Mutating an antibody Fv against DUF3368

The surface of DUF3368 addressed here mixes exposed hydrophobic side chains with charged ones across several helices and loops. The chemical problem for an antibody was to cover the greasy patches without stranding charges away from water or a partner.

The target sequence, possibly a single domain of the protein, was: MIVSNTTPISNFLHLNRIDILQHMFKQIHIPPAVKHEIEVSFSDHGKWRQCLKDEFFIIHDVKYPLLVRQLLLQLHPGEAEALCLCMENNAKLCLLDDKDARNAAELNKIPVTGTLGILIQAKKKEIIESVTYFMDELKNRHHFWISKSMYKKVLIISGEN

The starting heavy and light variable domains were: VH: EVQLVQSGAEVKKPGESLKISCKGSGYTFTKYDIGWVRQMPGKGLEWMGIINIKYSAPRYSPSFQGQVTISADKSISTAYLQWSSLKASDTAMYYCARYDPRIRAYDFWGQGTLVTVSS VL: DIVMTQSPDSLAVSLGERATINCKSSQSLYYSKYEVNFLAWYQQKPGQPPKLLIYWASIRFSGVPDRFSGSGSGTDFTLTISSLQAEDVAVYYCQQSLEEPQTFGQGTKVEIK

The two are predicted to dock like this:
């Protein structure tokens, strides 16, 4: 089971490259809070709606309200619900970009990757030719924060330095 | 400390444009939303709308849809409320407030901006 | 739209006595996924912006004196000031954030008798 928060999906919607996620994963499960957050900007987006119809994105309710409420002390609703889904279902991977959410996942032994990790793997699998192009698009046109040290690290890992 | 500082009082004539500001400080601006609330003289609070700062995505009360524009500039941690053509009925106090999506409440409020529109 | 109705419209209470403000919503504010009610209480003193007192119907916001308490669920909610102080003279508003448009009650003015 692959679970995602809002930001990784929104990033690939902004890039018009949901196909990258479709090549990497068979299905992605999202909690109701994540669906709501995505639809703030993308409710009428054709690719988003098609992925829902095709069940590439599966809406998956959380079962334990008290666990969600406890995580809400530190995390946004989408992140709190996504981590609850991961714990409830022993998810293989959780797609998270926010530092606090990633730290909470690691403390609970949940495997994580983010937008940049997905791009690195997509290049390794020859789905894309360059990670740099997409990082620059996200940073410059879509306001995705990438620290200077993380940018350099991704270039080294992907062999684009 | 969290602060929301609004632009100063405005005296305008009907038909003029206006853009008022709300600058946030002491917190990560993109982790919260900013709502706008109108209070007409001697009246209660009216929800005008809200902007998701991270995605620059405004949403409006049906009563204000098409009558105002809510926007933000993340680089200077500032949200805006804007009219293209003011009416006398726009005379009111306007508050910005920080919305915490975790608890769904407005935890910190600006000082207010008094807008007076008279012929 | 969810209509929020407060009672009374105004209330005069002696110093040190209990003030009780009621708020009724036209629809349930209960959110089953979190098992909370998305109902908040705000205080607005004369010439000041509103301040958050209570969220989730019953949780005091940081720094709010413990004489303020909220209770209720579903459609019926209560703000209680257990021992009214002079600085509590204000208008009090309930507000729902379950759905948009978010809506406020009409306000309850609390005065010293």
């Amino acid at each position: 089971m692959i679970v995602s928060n809002t930001t990784p999906i929104s990033n690939f919607l902004h890039l018009n490259r949901i196909d990258i996620l479709q090549h990497m994963f068979k299905q992605i499960h999202i909690p109701p809070a994540v669906k709501h957050e995505i639809e703030v900007s993308f409710s009428d987006h054709g690719k988003w709606r098609q992925c829902l119809k095709d069940e590439f994105f599966i809406i998956h309710d959380v079962k334990y309200p008290l666990l969600v409420r406890q995580l809400l002390l530190q995390l946004h609703p989408g992140e709190a619900e996504a981590l609850c889904l991961c714990m409830e279902n022993n998810a293989k991977l959780c797609l998270l970009d926010d530092k606090d959410a990633r730290n909470a996942a690691e403390l609970n032994k949940i495997p994580v990757t983010g937008t940049l990790g997905i791009l690195i793997q997509a290049k390794k699998k020859e789905i894309i030719e360059s990670v740099t192009y997409f990082m620059d698009e996200l940073k410059n046109r879509h306001h995705f924060w990438i620290s200077k040290s993380m940018y350099k690290k991704v270039l080294i890992i992907s062999g684009e330095n | 400390e969290v602060q929301l500082v609004q632009s100063g009082a405005e005296v305008k004539k009907p038909g003029e444009s206006l853009k008022i500001s709300c600058k946030g400080s002491g917190y990560t601006f993109t982790k919260y939303d900013i709502g706008w609330v109108r209070q007409m003289p001697g009246k209660g609070l009216e929800w005008m709308g809200i902007i998701n700062i991270k995605y620059s995505a405004p949403r409006y009360s049906p009563s204000f849809q098409g009558q105002v524009t809510i926007s933000a500039d993340k680089s200077i941690s500032t949200a805006y409320l804007q009219w293209s053509s003011l009416k006398a009925s726009d005379t009111a106090m306007y508050y910005c407030a920080r919305y915490d999506p975790r608890i769904r409440a407005y935890d910190f409020w600006g000082q207010g901006t008094l807008v007076t529109v008279s012929s | 739209d969810i209509v929020m109705t407060q009672s009374p419209d105004s209330l005069a209470v002696s110093l040190g006595e209990r003030a009780t403000i009621n708020c009724k919503s036209s629809q349930s504010l209960y959110y089953s996924k979190y098992e909370v009610n998305f109902l908040a209480w705000y205080q607005q003193k004369p010439g000041q912006p509103p301040k958050l007192l209570i969220y989730w119907a019953s949780i005091r916001f940081s720094g709010v004196p413990d004489r303020f308490s909220g209770s209720g669920s579903g459609t019926d909610f209560t703000l209680t000031i257990s021992s009214l102080q002079a600085e509590d003279v204000a208008v009090y508003y309930c507000q729902q954030s379950l759905e948009e448009p978010q809506t406020f009650g009409q306000g309850t003015k609390v005065e010293i008798k």

All structures and outcomes were computed, with effects on binding judged from predicted complexes rather than measured. Numbering runs sequentially along each chain, not by an antibody scheme. Antibody residues are marked heavy or light, and all others belong to the target. Each mutation was made in the reference, the best design up to that point. The first reference was the starting Fv, which had no reliable predicted pose.

Trial 1. When introduced into this Fv, heavy N52D was predicted to impair binding. It replaced a neutral amide in CDR-H2 with a carboxylate of similar size. Neither version settled on the target, so no contact could explain the loss, and the mutation was dropped.

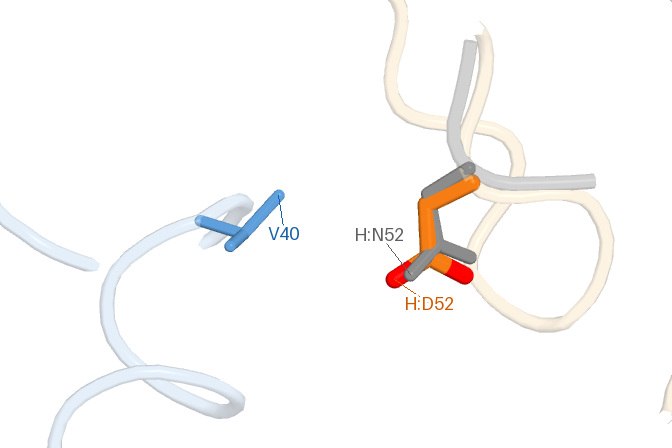
Heavy N52D near target V40, with the old side chain gray, the new one orange and target residues blue. Here and below, any dashes link polar atoms that lie close in one sampled model; the text follows the consensus of the predictions, so the two can differ.

Trial 2. The heavy Y55V variant was predicted to associate less readily than the reference. Valine removed an aromatic ring and a hydroxyl from CDR-H2, shortening its reach. The pose remained uncertain, leaving the cause unresolved, and tyrosine stayed.

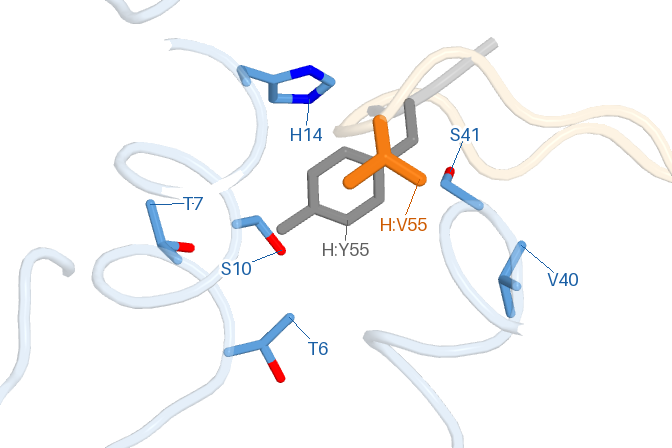
Heavy Y55V with target T6, T7, S10, H14, V40 and S41.

Trial 3. Carrying light Y34L, the modelled complex appeared less stable than the reference. Leucine kept this CDR-L1 position hydrophobic but could neither present a flat ring nor form a side-chain hydrogen bond. Without a dependable pose, those losses could not be separated. Tyrosine was retained.

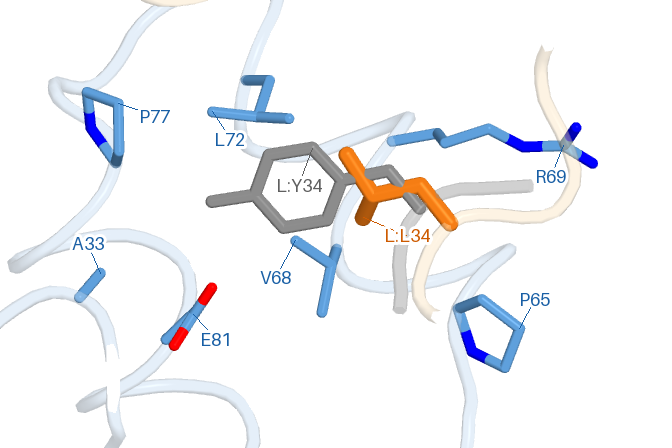
Light Y34L with target A33, P65, V68, R69, L72, P77 and E81.

Trial 4. Taken alone, light E35A was expected to bind far more tightly than the reference. A defined pose emerged, in which the backbone of this CDR-L1 alanine hydrogen-bonded to R69, on a target helix. Glutamate might seem the natural partner for arginine, but the contact needed no side chain. Removing bulk and charge probably let the loop approach the helix. This variant became the reference.

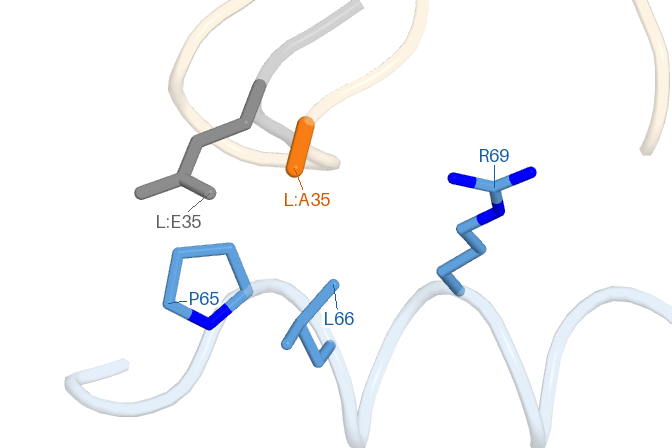
Light E35A with target P65, L66 and R69.

Trial 5. Light K33R was predicted to improve binding. The lysine, also in CDR-L1, had only grazed P32 and P65, whereas arginine lay against P32 and V62 and formed a salt bridge with D61 in a target loop. Both residues are positive, so the gain probably came from arginine's longer reach and broad guanidinium group. The mutation was carried forward.

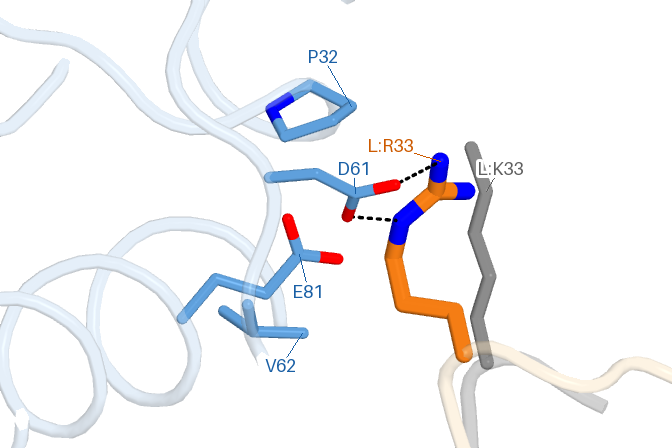
Light K33R with target P32, D61, V62 and E81.

Trial 6. Heavy N52D, now on a reference with both light-chain mutations, was predicted to make association less favorable. Asparagine had brushed V40 and aspartate pressed more closely against it, while heavy K31 lost its packing against H76. Valine offers a carboxylate nothing in return for displaced water, which may explain the cost. Asparagine stayed.

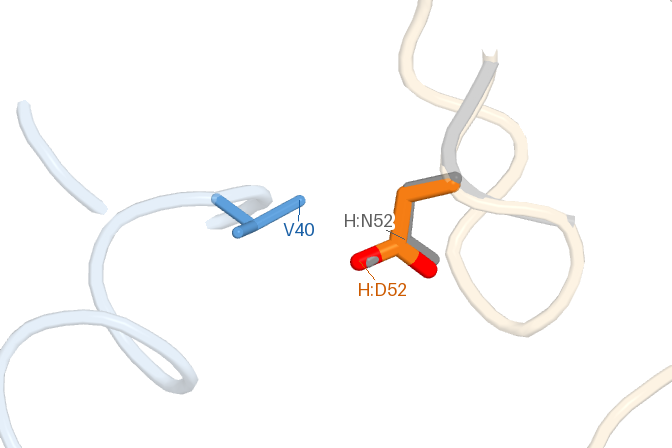
Heavy N52D beside target V40.

Trial 7. With light W56E, the computed complex looked less stable than the reference. This CDR-L2 tryptophan had covered R69 and L72, and glutamate exchanged that packing for a salt bridge with R69. Heavy A57 gained contact with V40 and heavy P101 with H76, but heavy K31 lost its hydrogen bond and packing with H76. An exposed ion pair apparently could not replace a broad ring on this helix, and tryptophan was kept.

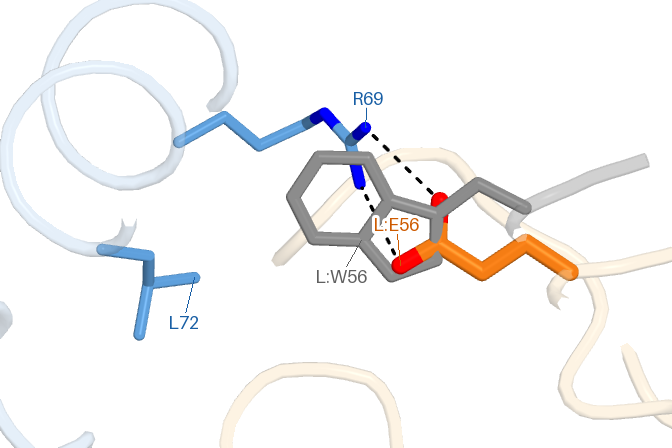
Light W56E with target R69 and L72.

Trial 8. On its own, light Y34F was expected to bind far less tightly than the reference. Tyrosine had rested against V68, L72 and E81 and hydrogen-bonded to E81. With phenylalanine, the model no longer found a reliable pose. Only the hydroxyl had been removed, suggesting that its bond to E81 anchored the ring, a bond that leucine in trial 3 could not have made either. The mutation was rejected.

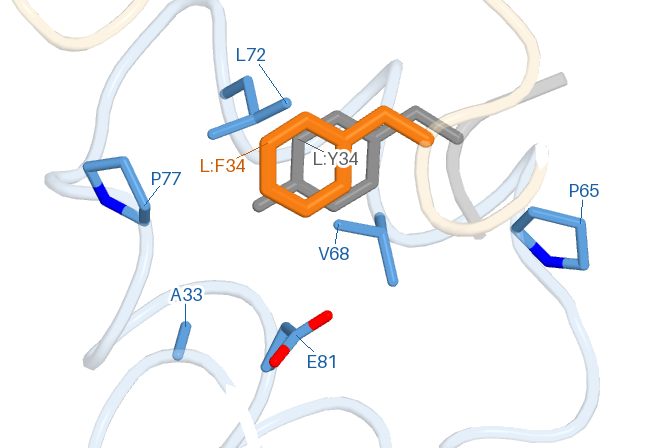
Light Y34F with target A33, P65, V68, L72, P77 and E81.

Trial 9. Introducing light F38Y improved predicted binding. Neither residue at this CDR-L1 position made lasting contact with the target. Elsewhere, heavy K54 gained a salt bridge with E37, heavy Y55 a hydrogen bond to E37, and light R33 a salt bridge with E81. Packing of heavy K31 on H76 and light R33 on V62 was lost. The hydroxyl may have adjusted the loops indirectly, though the contacts did not show how. This variant became the reference.

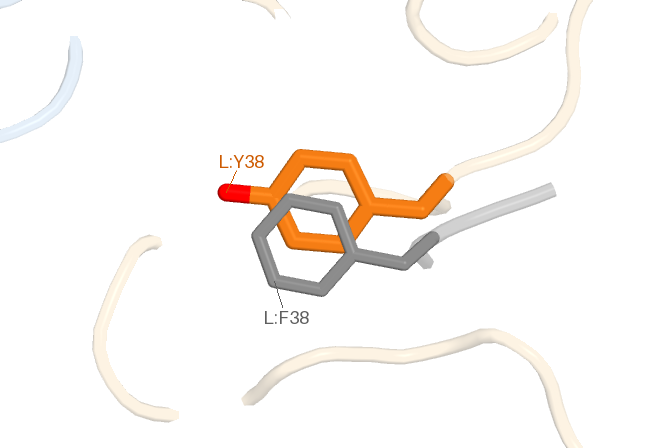
Light F38Y, with no target residue close enough to be drawn.

Trial 10. The light R33L variant was predicted to associate much less readily than the reference. Arginine had lain against P32 and paired with both D61 and E81, while leucine only skimmed V62 and P65. Heavy K54 and Y55 also let go of E37, and new contacts from heavy K31 to H76 and heavy K54 to T7 did not compensate. A hydrophobic side chain seemed ill suited between two carboxylates, so arginine stayed.

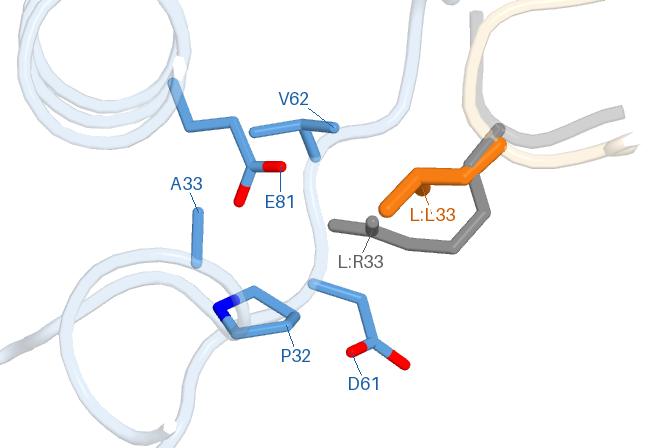
Light R33L with target P32, A33, D61, V62 and E81.

Trial 11. Carrying heavy R102W, the modelled complex appeared far less stable. This CDR-H3 arginine had hydrogen-bonded to the backbone of L73 and lain along L75 and H76, where a helix gives way to a loop. Tryptophan left no trustworthy pose. Its rigid ring probably could not imitate a flexible chain with a polar tip, and it was discarded.

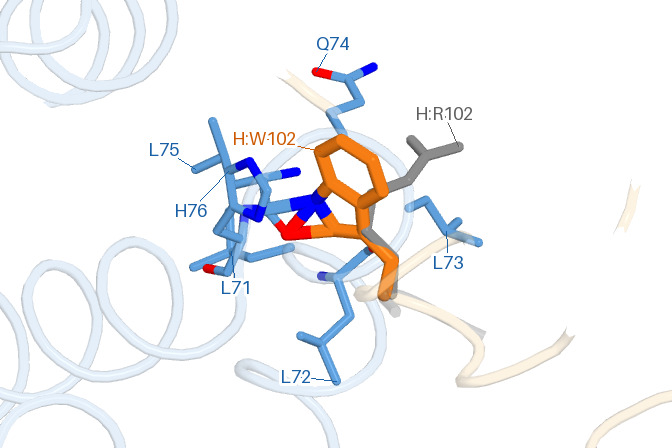
Heavy R102W with target L71, L72, L73, Q74, L75 and H76.

Trial 12. Taken alone, light R33Y was expected to bind far more weakly than the reference. Tyrosine hydrogen-bonded to the V62 backbone and packed against V62 and E81, but gave up both salt bridges. CDR-H2 lost its hold on E37, with heavy N52 now touching V40, heavy K54 bonding to T7 and heavy Y55 meeting T6. Neutral contacts apparently could not stand in for charge pairing, and arginine was retained.

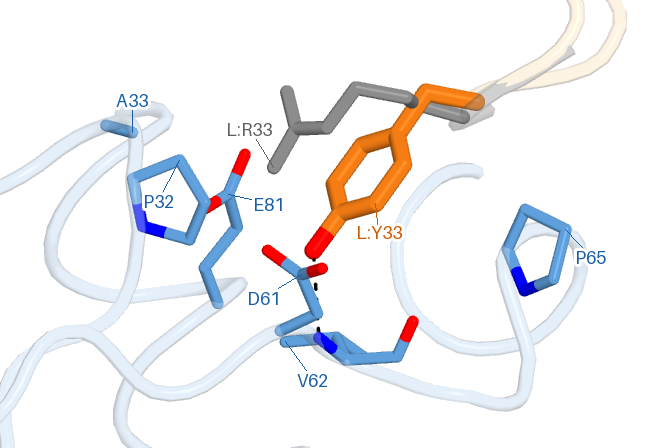
Light R33Y with target P32, A33, D61, V62, P65 and E81.

Trial 13. In this Fv, heavy P101F was predicted to impair binding severely. The CDR-H3 proline had only just reached H76 and P77, and phenylalanine packed against both. However, heavy K31 lost its backbone hydrogen bond to H76, and heavy K54 and Y55 lost their polar bonds to E37. The ring may have wedged the heavy chain away, or the loop may have needed proline's rigidity. Proline stayed.

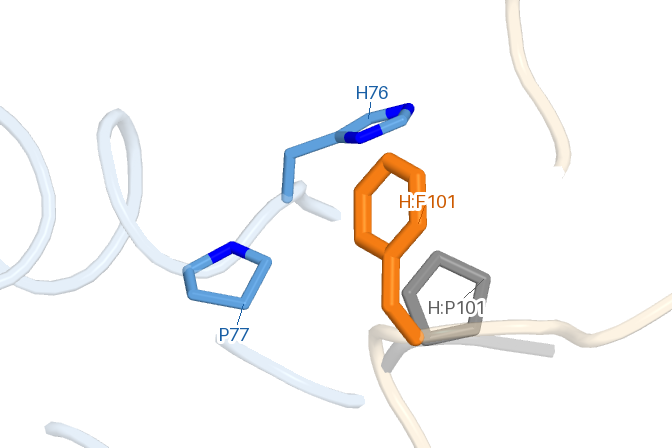
Heavy P101F with target H76 and P77.

Trial 14. The light R33K reversion was predicted to associate less readily than the reference. Lysine again made only glancing contact with P32 and P65, and neither salt bridge survived. The penalty was smaller than with leucine or tyrosine, suggesting that positive charge helped but that spanning D61 and E81 took a guanidinium group. Arginine was kept.

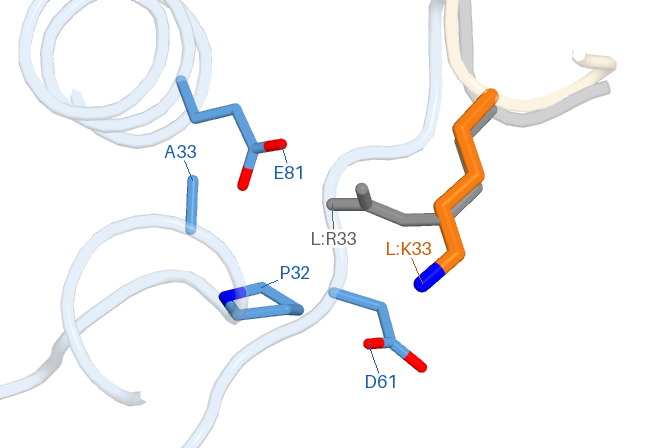
Light R33K with target P32, A33, D61 and E81.

Trial 15. With heavy K31S, the computed complex looked less stable than the reference. Serine preserved the hydrogen bond from this CDR-H1 backbone to H76 but lost lysine's salt bridges with D98 and D100. With no other contact changes, those ion pairs were the likely difference. Lysine stayed.

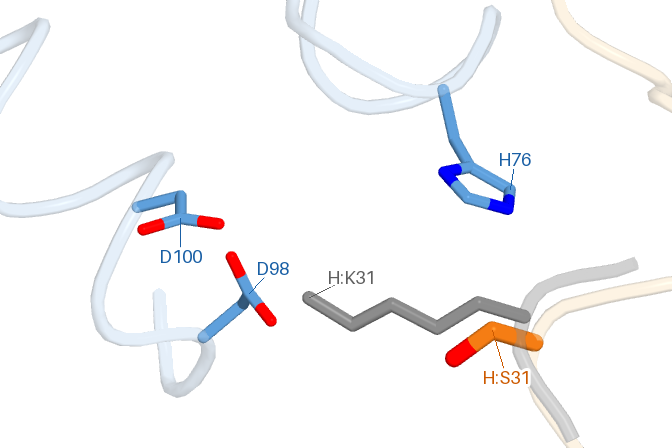
Heavy K31S with target H76, D98 and D100.

Trial 16. By itself, light A35I was expected to bind less tightly than the reference. Isoleucine kept the backbone bond to R69 and added packing against P65 and L66. Meanwhile heavy K54 traded E37 for T7, and heavy Y55 lost E37 too. Alanine had now outperformed both a charged and a hydrophobic larger residue, suggesting that bulk here disturbed the seating of the Fv. It was retained.

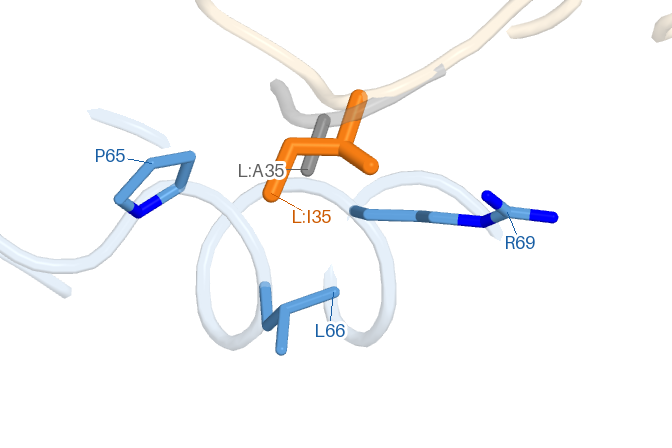
Light A35I with target P65, L66 and R69.

Trial 17. Heavy R102N was predicted to weaken binding greatly. Asparagine hydrogen-bonded to the backbones of L72 and L75, but lost arginine's bond to L73 and its packing along L75 and H76. Heavy K54 and Y55 again released E37. Together with the tryptophan result, this suggested that neither polarity nor size sufficed without arginine's reach and charge. The mutation was dropped.

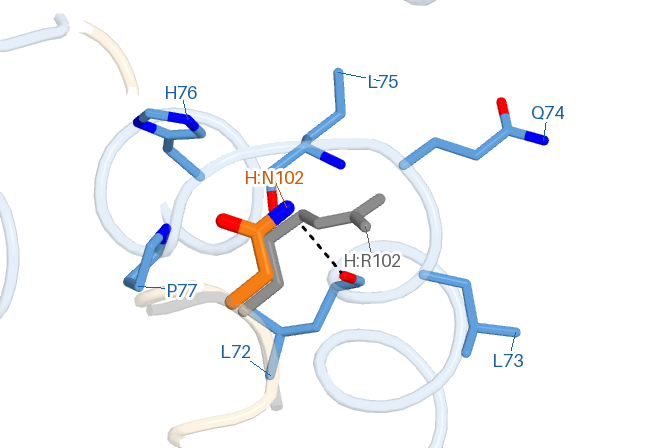
Heavy R102N with target L72, L73, Q74, L75, H76 and P77.

The best design overall came from trial 9 and carried light K33R, E35A and F38Y. It had a confidently modelled interface and was predicted to bind far better than the starting Fv.

Its sequence was: VH: EVQLVQSGAEVKKPGESLKISCKGSGYTFTKYDIGWVRQMPGKGLEWMGIINIKYSAPRYSPSFQGQVTISADKSISTAYLQWSSLKASDTAMYYCARYDPRIRAYDFWGQGTLVTVSS VL: DIVMTQSPDSLAVSLGERATINCKSSQSLYYSRYAVNYLAWYQQKPGQPPKLLIYWASIRFSGVPDRFSGSGSGTDFTLTISSLQAEDVAVYYCQQSLEEPQTFGQGTKVEIK

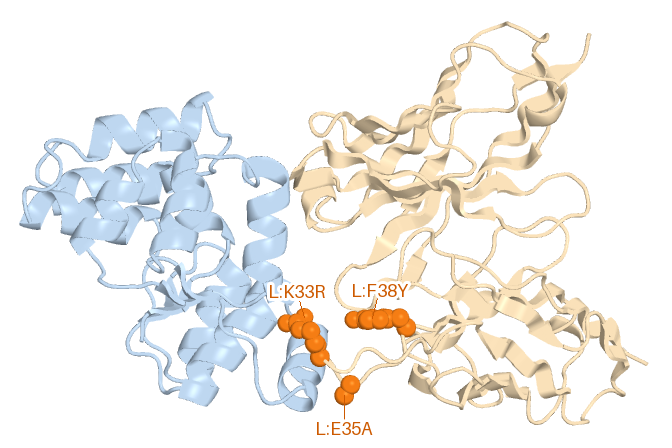
The whole final complex, with the target pale blue, the Fv pale orange and side chains that differ from the start as orange spheres.

On the light chain, the predictions favored arginine at 33 to bridge D61 and E81, and tyrosine at 34 to cover V68 and L72 while bonding to E81. They favored a small residue at 35, its backbone meeting R69 alongside the packing of light V36, and tryptophan at 56 across R69, L72 and L73. Tyrosine at 38 helped without steadily touching the target.

On the heavy chain, they favored lysine at 31 for D98 and D100, and arginine at 102 along L73, L75 and H76. Heavy K54 and Y55 held E37, with the tyrosine also covering V40, although the lysine was never varied.

The predictions disfavored carboxylates at heavy 52, light 35 and light 56, added bulk at light 35 and heavy 101, and loss of the light Y34 hydroxyl or of either arginine. Extra local contacts were a poor guide, since several variants gained them while losing E37 elsewhere. The modelled target preferred positive side chains at its acidic groups, aromatic rings on its leucine-rich helix, and a fit that let both chains engage at once.